The target is a LysR-family regulatory helix-turn-helix protein from Pseudomonadota.

Target sequence: MGLDDALIFTRVVEQHSFTSAAVTLGMQKSTVSRRIAQLEERLGVRLLNRTTRKLRLTEVGQAYYERCRQIM

Starting antibody Fv, with VH and VL each numbered sequentially: VH: EVQLVQSGAEVKKPGSSVKVSCKASGGSFSDYELSWVRQAPGQGLEWMGAIDPGDGDTNYAQKFQGRVTITADESTSTAYMELSSLRSEDTAVYYCARGRDYRIPLGYWGQGTLVTVSS VL: NFMLTQPHSVSESPGKTVTISCTRSSGSIDSEFVQWYQQRPGSAPTTVIYEDSQRPSGVPDRFSGSIDSSSNSASLTISGLKTEDEADYYCQSLDTSVGYVIFGGGTKLTVL

Co-folded model of the target and the binder:
Amino acid sequence: MGLDDALIFTRVVEQHSFTSAAVTLGMQKSTVSRRIAQLEERLGVRLLNRTTRKLRLTEVGQAYYERCRQIM
Amino acid sequence: EVQLVQSGAEVKKPGSSVKVSCKASGGSFSDYELSWVRQAPGQGLEWMGAIDPGDGDTNYAQKFQGRVTITADESTSTAYMELSSLRSEDTAVYYCARGRDYRIPLGYWGQGTLVTVSS
Amino acid sequence: NFMLTQPHSVSESPGKTVTISCTRSSGSIDSEFVQWYQQRPGSAPTTVIYEDSQRPSGVPDRFSGSIDSSSNSASLTISGLKTEDEADYYCQSLDTSVGYVIFGGGTKLTVL
Repeated sequence: MGLDDALIFTRVVEQHSFTSAAVTLGMQKSTVSRRIAQLEERLGVRLLNRTTRKLRLTEVGQAYYERCRQIM
Repeated sequence: EVQLVQSGAEVKKPGSSVKVSCKASGGSFSDYELSWVRQAPGQGLEWMGAIDPGDGDTNYAQKFQGRVTITADESTSTAYMELSSLRSEDTAVYYCARGRDYRIPLGYWGQGTLVTVSS
Repeated sequence: NFMLTQPHSVSESPGKTVTISCTRSSGSIDSEFVQWYQQRPGSAPTTVIYEDSQRPSGVPDRFSGSIDSSSNSASLTISGLKTEDEADYYCQSLDTSVGYVIFGGGTKLTVL
């Protein structure tokens, strides 16, 4: 379903961390990561980039985040 | 399927430099951070640094700061690691490793390049 | 920076189960995901566990990973040991304060 996944994604973006979002949502961080991966698969796009330094939105991810914020 | 093919073994004298190449094929070169990892004989894995080929941003482990330079050439899908002021303790196998997807950060590895530093 | 400490070696008989520990020296093991790599002699490492407990496709389900927050450690468990599991194993995590990849010291698994 899209609503719960949108909330999870939004929290990860706002907190810049799977771990911090997981604590806030009462979830395990592996579940947060899996749910976002499943969301990306359903949408057919990558929303996040992960490097050794940071977690970043892709260009599409930024647009998706702004839409999610408007709904919530 | 992504493959990382590295340049051949090298023998170097102390005080010189070495430049190892890592050519990627079968995937998008710019989408994933590429790391260099070395392993001295009989020792563990040691991360040296990484490059984001999309913007050229580099990050080096403190131990190698000032001696290592990592670069990427997007047009040839090739990354390079140059290590200067070589010492005998730099004798190691040097690996490039790249993300497979955003969840598997070092999912593809090159075959390794032996660099031997001896007088 | 933190260190990841592994036992230098472990051994066990075919068919049995072995667990390799990976203890983080400072900060929480839960801060970042832990990966595990297998390295056979003369070969490059390959990923056997990512994101604490996930297996890449092609890795047998007898390989499992776990986190123990109370001991600040990660574990790789290999059940039904086979002789081809004889290899060196490394845990790995990130130190996002400086953007470094941190490897454990490595564990040599011998299957007797």

All structures and binding outcomes described here are computed, and none comes from an assay.

The first mutant carries VH E33W. The original CDR-H1 glutamate rests against target T51 and T52, hydrogen bonding to both the side chain and backbone of T52. The change is predicted to be damaging, and the starting design remains the baseline. Tryptophan still touches both threonines and bonds to the backbone of target R50, but this apparently cannot replace the bonds to T52.

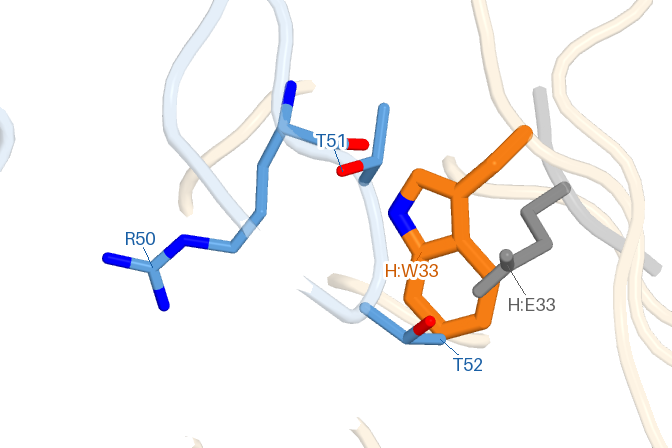
VH E33W beside target R50, T51 and T52, with the old side chain gray, the new one orange and target residues blue. The close-ups each come from a single predicted structure, whose polar contacts are dashed; some don't hold up in repeat predictions, and the text doesn't count them.

VH D31G removes a salt bridge to target R46. It is predicted to be tolerated and is not adopted. Glycine only grazes target R46 and N49, suggesting that the bridge contributes little.

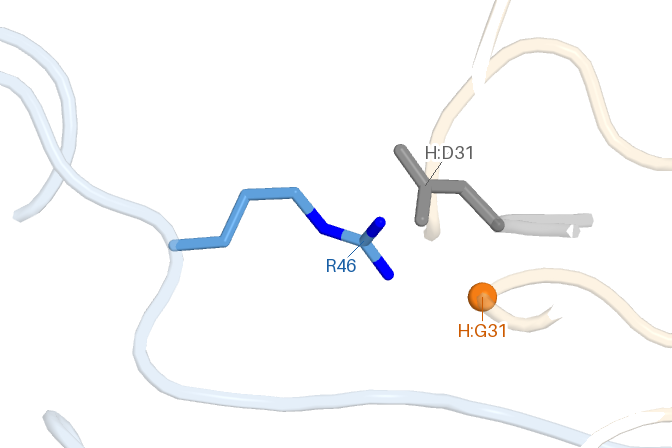
VH D31G beside target R46.

VH D55E lengthens a CDR-H2 residue that has no consistent target contact. The predicted effect is neutral, so the baseline stands. Glutamate forms a salt bridge with target K54 and touches R56, while VH D57 loses its bridge to target R53. The gains and losses may cancel.

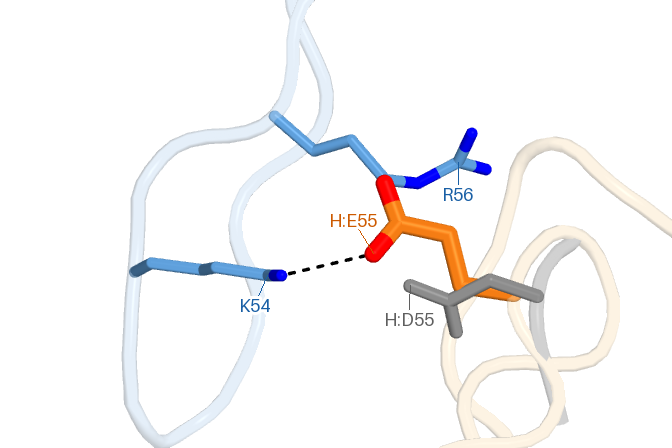
VH D55E near target K54 and R56, with the old binder overlaid on the new pose.

The next mutant combines VH D52Y and R103L with VL D30L and D52W. In the baseline, VH D52 pairs with target R56, VH R103 lies against target R34 and A37, and VL D30 and D52 engage target K29 through a backbone hydrogen bond and a salt bridge, respectively. The mutant is expected to be a weaker binder and is dropped. It cannot be placed reliably on the target, so its contacts are unknown. Replacing acids with hydrophobic residues beside basic ones is a plausible cause.

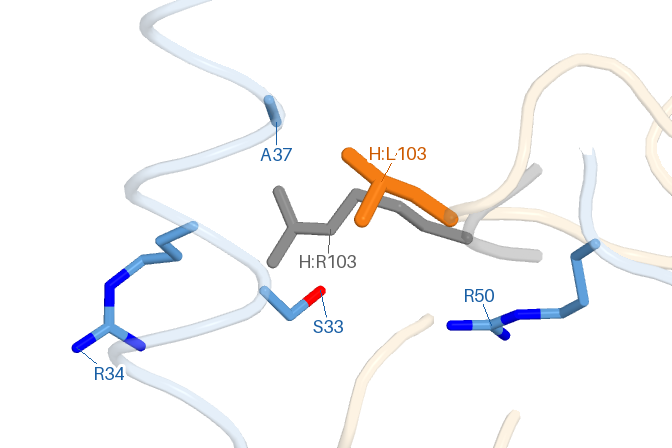
VH R103L with target S33, R34, A37 and R50.

VH G99M, R100Y and G107A, together with VL Y100R, alter CDR3 residues that lack stable target contacts. The set is predicted to be tolerated but is not carried forward. VH M99 meets target R50 and T51, VL R100 brushes target T52, and VL L94 loses contact with that threonine, evidently for no net benefit.

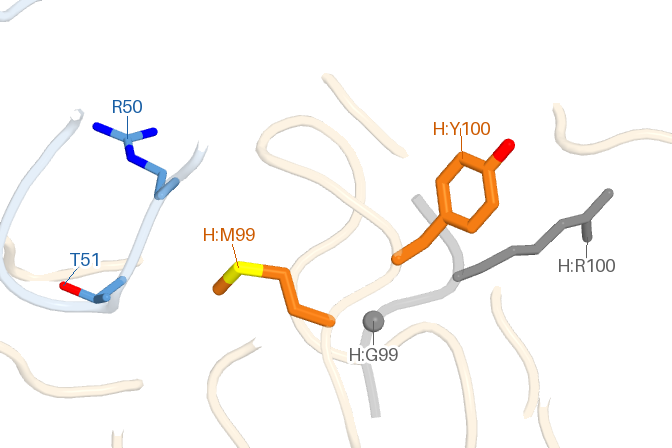
VH G99M and R100Y with target R50 and T51.

VH Y102F removes the hydroxyl from a CDR-H3 tyrosine that touches target A37 and E40 and hydrogen bonds to the A37 backbone. The change is predicted to be advantageous and enters the baseline. Phenylalanine still touches both residues, adds target F18, I36, L48 and N49, and bonds through its backbone to target R50. Without a polar hydroxyl to satisfy, the ring probably settles better into this largely hydrophobic patch.

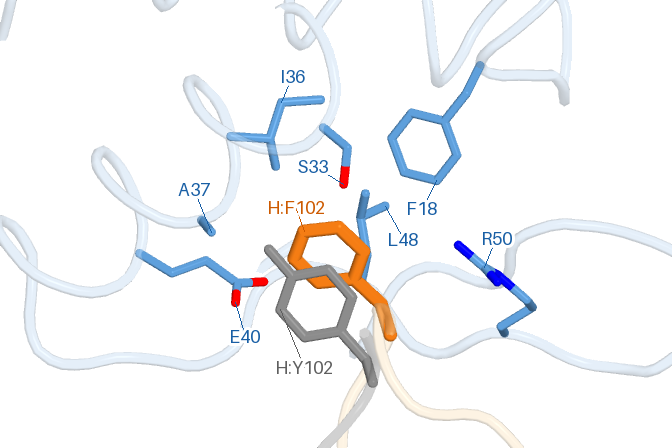
VH Y102F among target F18, I36, A37, E40 and L48.

VH S30T adds a methyl group to a serine in marginal contact with target R56. Predicted binding is essentially unchanged, and serine stays. The threonine bonds to R56 through its backbone, which seems to add little.

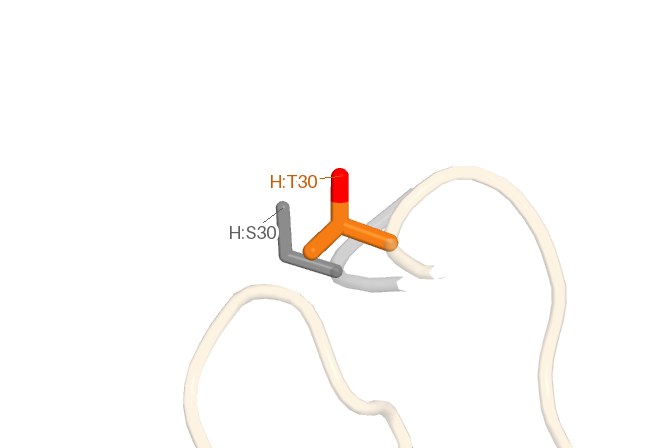
Close-up of VH S30T.

VH G99Q and R100Q are next combined with VL S31D and Q54N. Beforehand, the backbones of VH R100 and VL S31 bond to target R46 and T19, respectively, while the other two residues make no lasting contact. The predicted effect is positive, and all four changes are kept. Both backbone bonds disappear, but VH Q99 hydrogen bonds to target N49 and the R50 backbone. Elsewhere, VH N59 gains a bond to target R53. The glutamine at VH 99 is a plausible contributor, although no mutant isolates it.

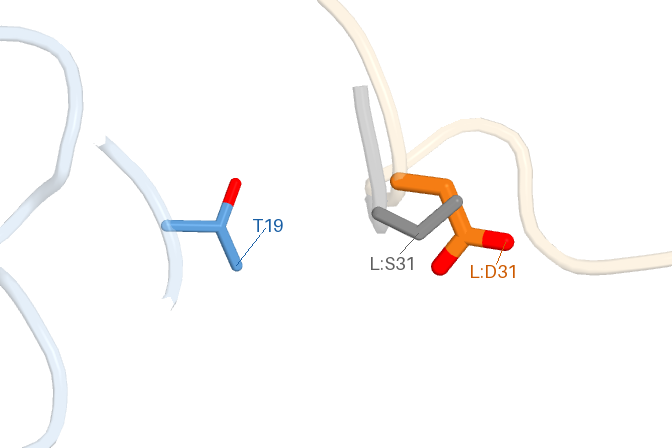
VL S31D beside target T19.

Another mutant joins VH E33P, Q99L and F102L to VL V101T. The original VH residues supply, in turn, the bonds to target T52, the bonds to target N49 and R50, and the ring in the hydrophobic patch; VL V101 only skims target T52. The predicted effect is strongly negative, and the baseline is retained. Proline and leucine lose those hydrogen bonds, and VH L102 leaves the patch for target R46. Any of these losses could be responsible.

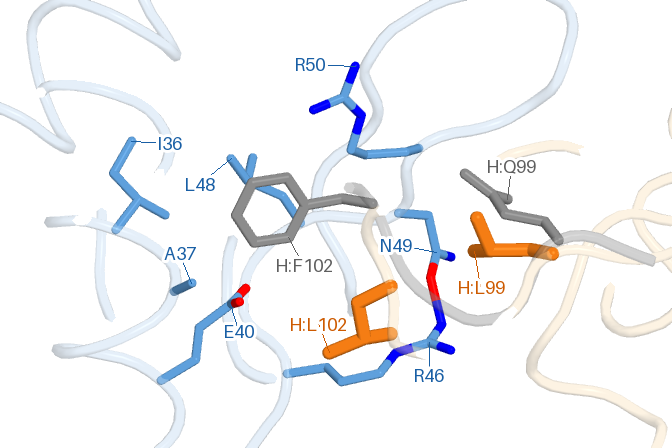
VH F102L and Q99L with target I36, R46, L48, N49 and R50.

VL E51T shortens a CDR-L2 residue that hydrogen bonds to target S33. This mutant is expected to be a much weaker binder and is discarded. Threonine scarcely reaches target S30 and S33, and VH R103 loses its contacts with target S33 and R34. The glutamate may therefore both bind the helix and help position CDR-H3.

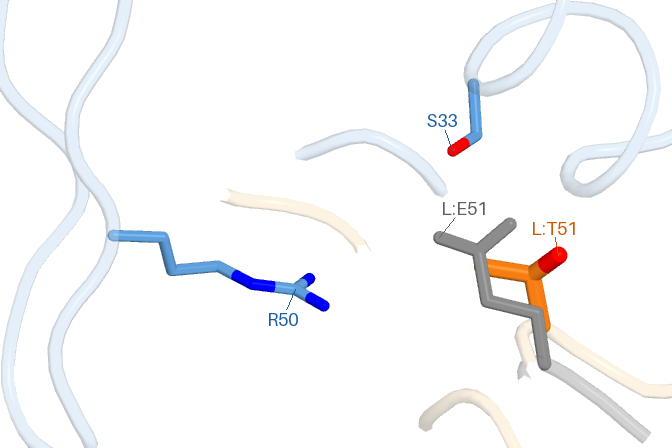
VL E51T with target S33 and R50.

VH D31N and Q99M are paired with two reversions, VH F102Y and VL D31S. In the baseline, the VH D31 backbone bonds to target N49 and R56, VH Q99 bonds to target N49 and R50, VH F102 occupies the hydrophobic patch, and VL D31 grazes target T19. The combination is predicted to be damaging and is not kept. VH N31 and M99 lose the hydrogen bonds, while VH Y102 bonds to target E40 but leaves I36 and A37. VL S31 regains its bond to target T19. The losses seem to outweigh the gains, though individual effects cannot be separated.

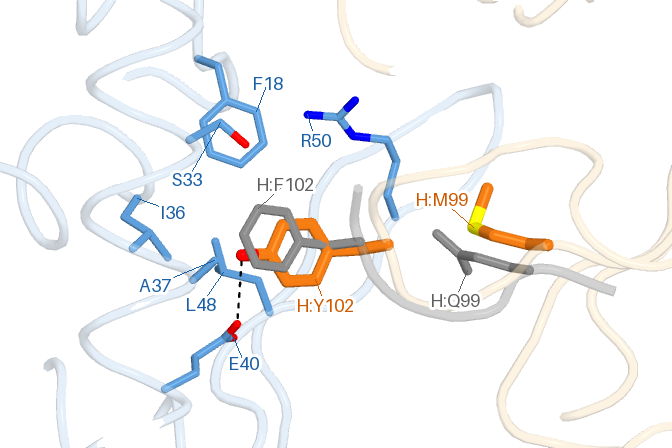
VH F102Y and Q99M with target F18, I36, A37, E40 and R50.

VH D57W replaces an aspartate that forms salt bridges with target R53 and K54. The predicted effect is negative, so aspartate stays. Tryptophan lies against R53, which now pairs with VH D52 and D55 and separates from VH N59. A small acid appears to suit this basic loop better than a bulky ring.

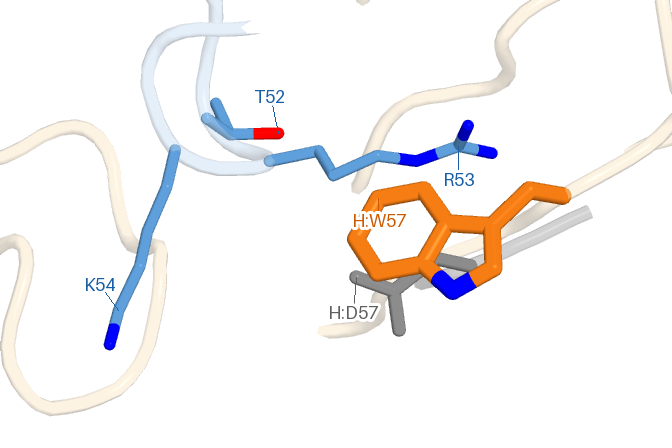
VH D57W beside target T52, R53 and K54.

VH D101N neutralizes a CDR-H3 residue at the edge of contact with target N49. The mutant is expected to be a stronger binder and becomes the baseline. Asparagine touches N49 just as lightly, so the contacts do not explain the gain.

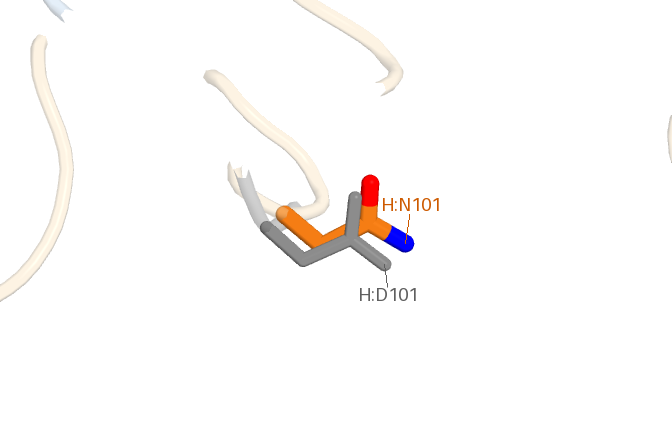
Close-up of VH D101N.

VH E33N puts a shorter, neutral amide in place of the glutamate bonded to target T52. It is predicted to be highly damaging and is rejected. Asparagine makes only glancing contact with target T51 and T52, suggesting that the bonds need glutamate's reach, its charge or both.

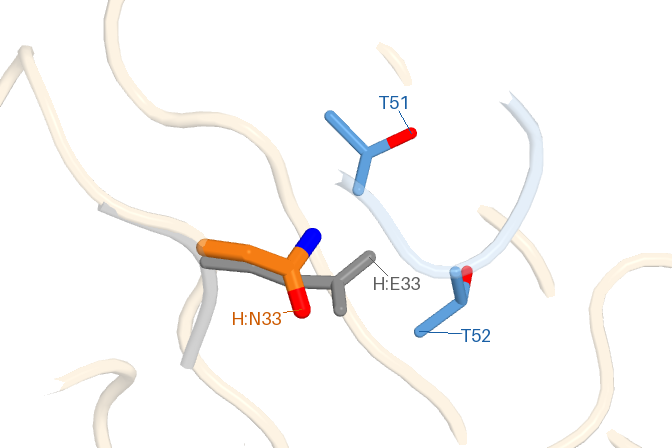
VH E33N beside target T51 and T52.

VL E51L makes the hydrogen bonding partner of target S33 hydrophobic. The predicted effect is strongly negative, leaving the baseline unchanged. Leucine rests against target R50 instead, and VH F102 loses contact with target F18. As with threonine, loss of the S33 bond and disturbance of CDR-H3 are likely causes.

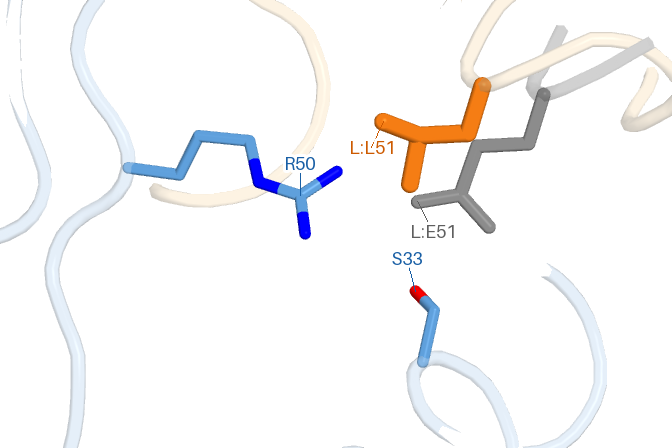
VL E51L with target S33 and R50.

VH E33D, D55S and N101D are made together with VL V101T. Beforehand, VH E33 bonds to target T52, VH D55 pairs with target K54, and VH N101 and VL V101 lightly touch target N49 and T52, respectively. The mutant is expected to be a far weaker binder and is set aside. VH D33 keeps only the contact with target T51, and VH S55 cannot form a salt bridge. Aspartate may be too short at VH 33, but the mutant also undoes the favorable change at VH 101, so the cause is uncertain.

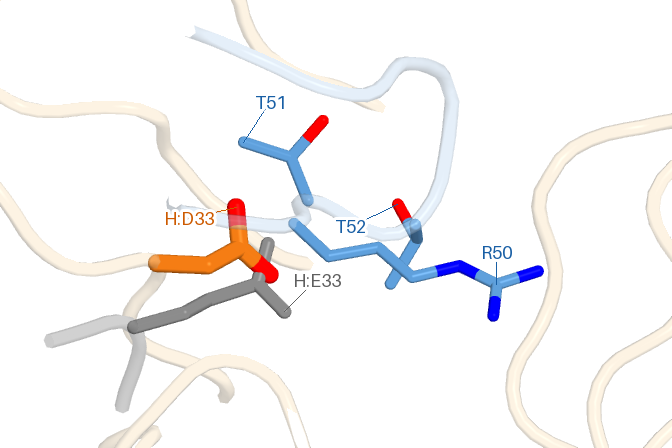
VH E33D with target R50, T51 and T52.

The best design carries VH G99Q, R100Q, D101N and Y102F with VL S31D and Q54N, and is expected to be a far stronger binder than the starting Fv.

Final sequences: VH: EVQLVQSGAEVKKPGSSVKVSCKASGGSFSDYELSWVRQAPGQGLEWMGAIDPGDGDTNYAQKFQGRVTITADESTSTAYMELSSLRSEDTAVYYCARQQNFRIPLGYWGQGTLVTVSS VL: NFMLTQPHSVSESPGKTVTISCTRSSGSIDDEFVQWYQQRPGSAPTTVIYEDSNRPSGVPDRFSGSIDSSSNSASLTISGLKTEDEADYYCQSLDTSVGYVIFGGGTKLTVL

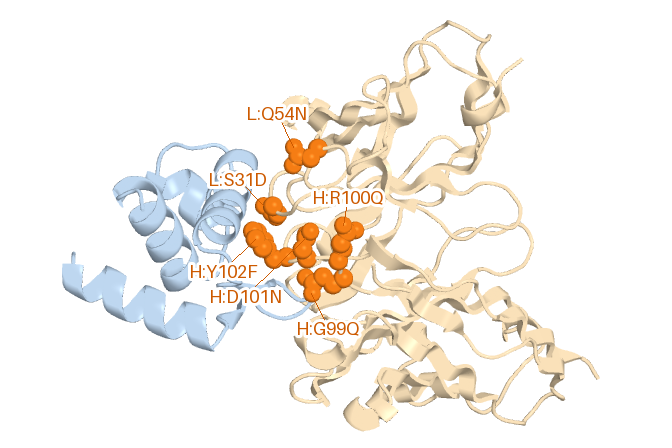
The final complex, with the target pale blue, the binder pale orange and changed side chains as orange spheres.

In this confidently modelled interface, the predictions favor glutamate at VH 33 and VL 51, to hydrogen bond with target T52 and S33, and phenylalanine at VH 102, to fill the patch around target F18, I36 and L48. They also favor aspartate at VH 57, one of the CDR-H2 acids facing target R53, K54 and R56, and neutral asparagine over aspartate at VH 101. Glutamine at VH 99 appears to suit target N49 and R50, although that evidence comes only from combined changes. VH 30, 31 and 55 accept the single changes tried. The changes to avoid are shorter or hydrophobic replacements for either glutamate, a hydroxyl on the VH 102 ring, and bulky aromatics in place of acids along the target's basic loop.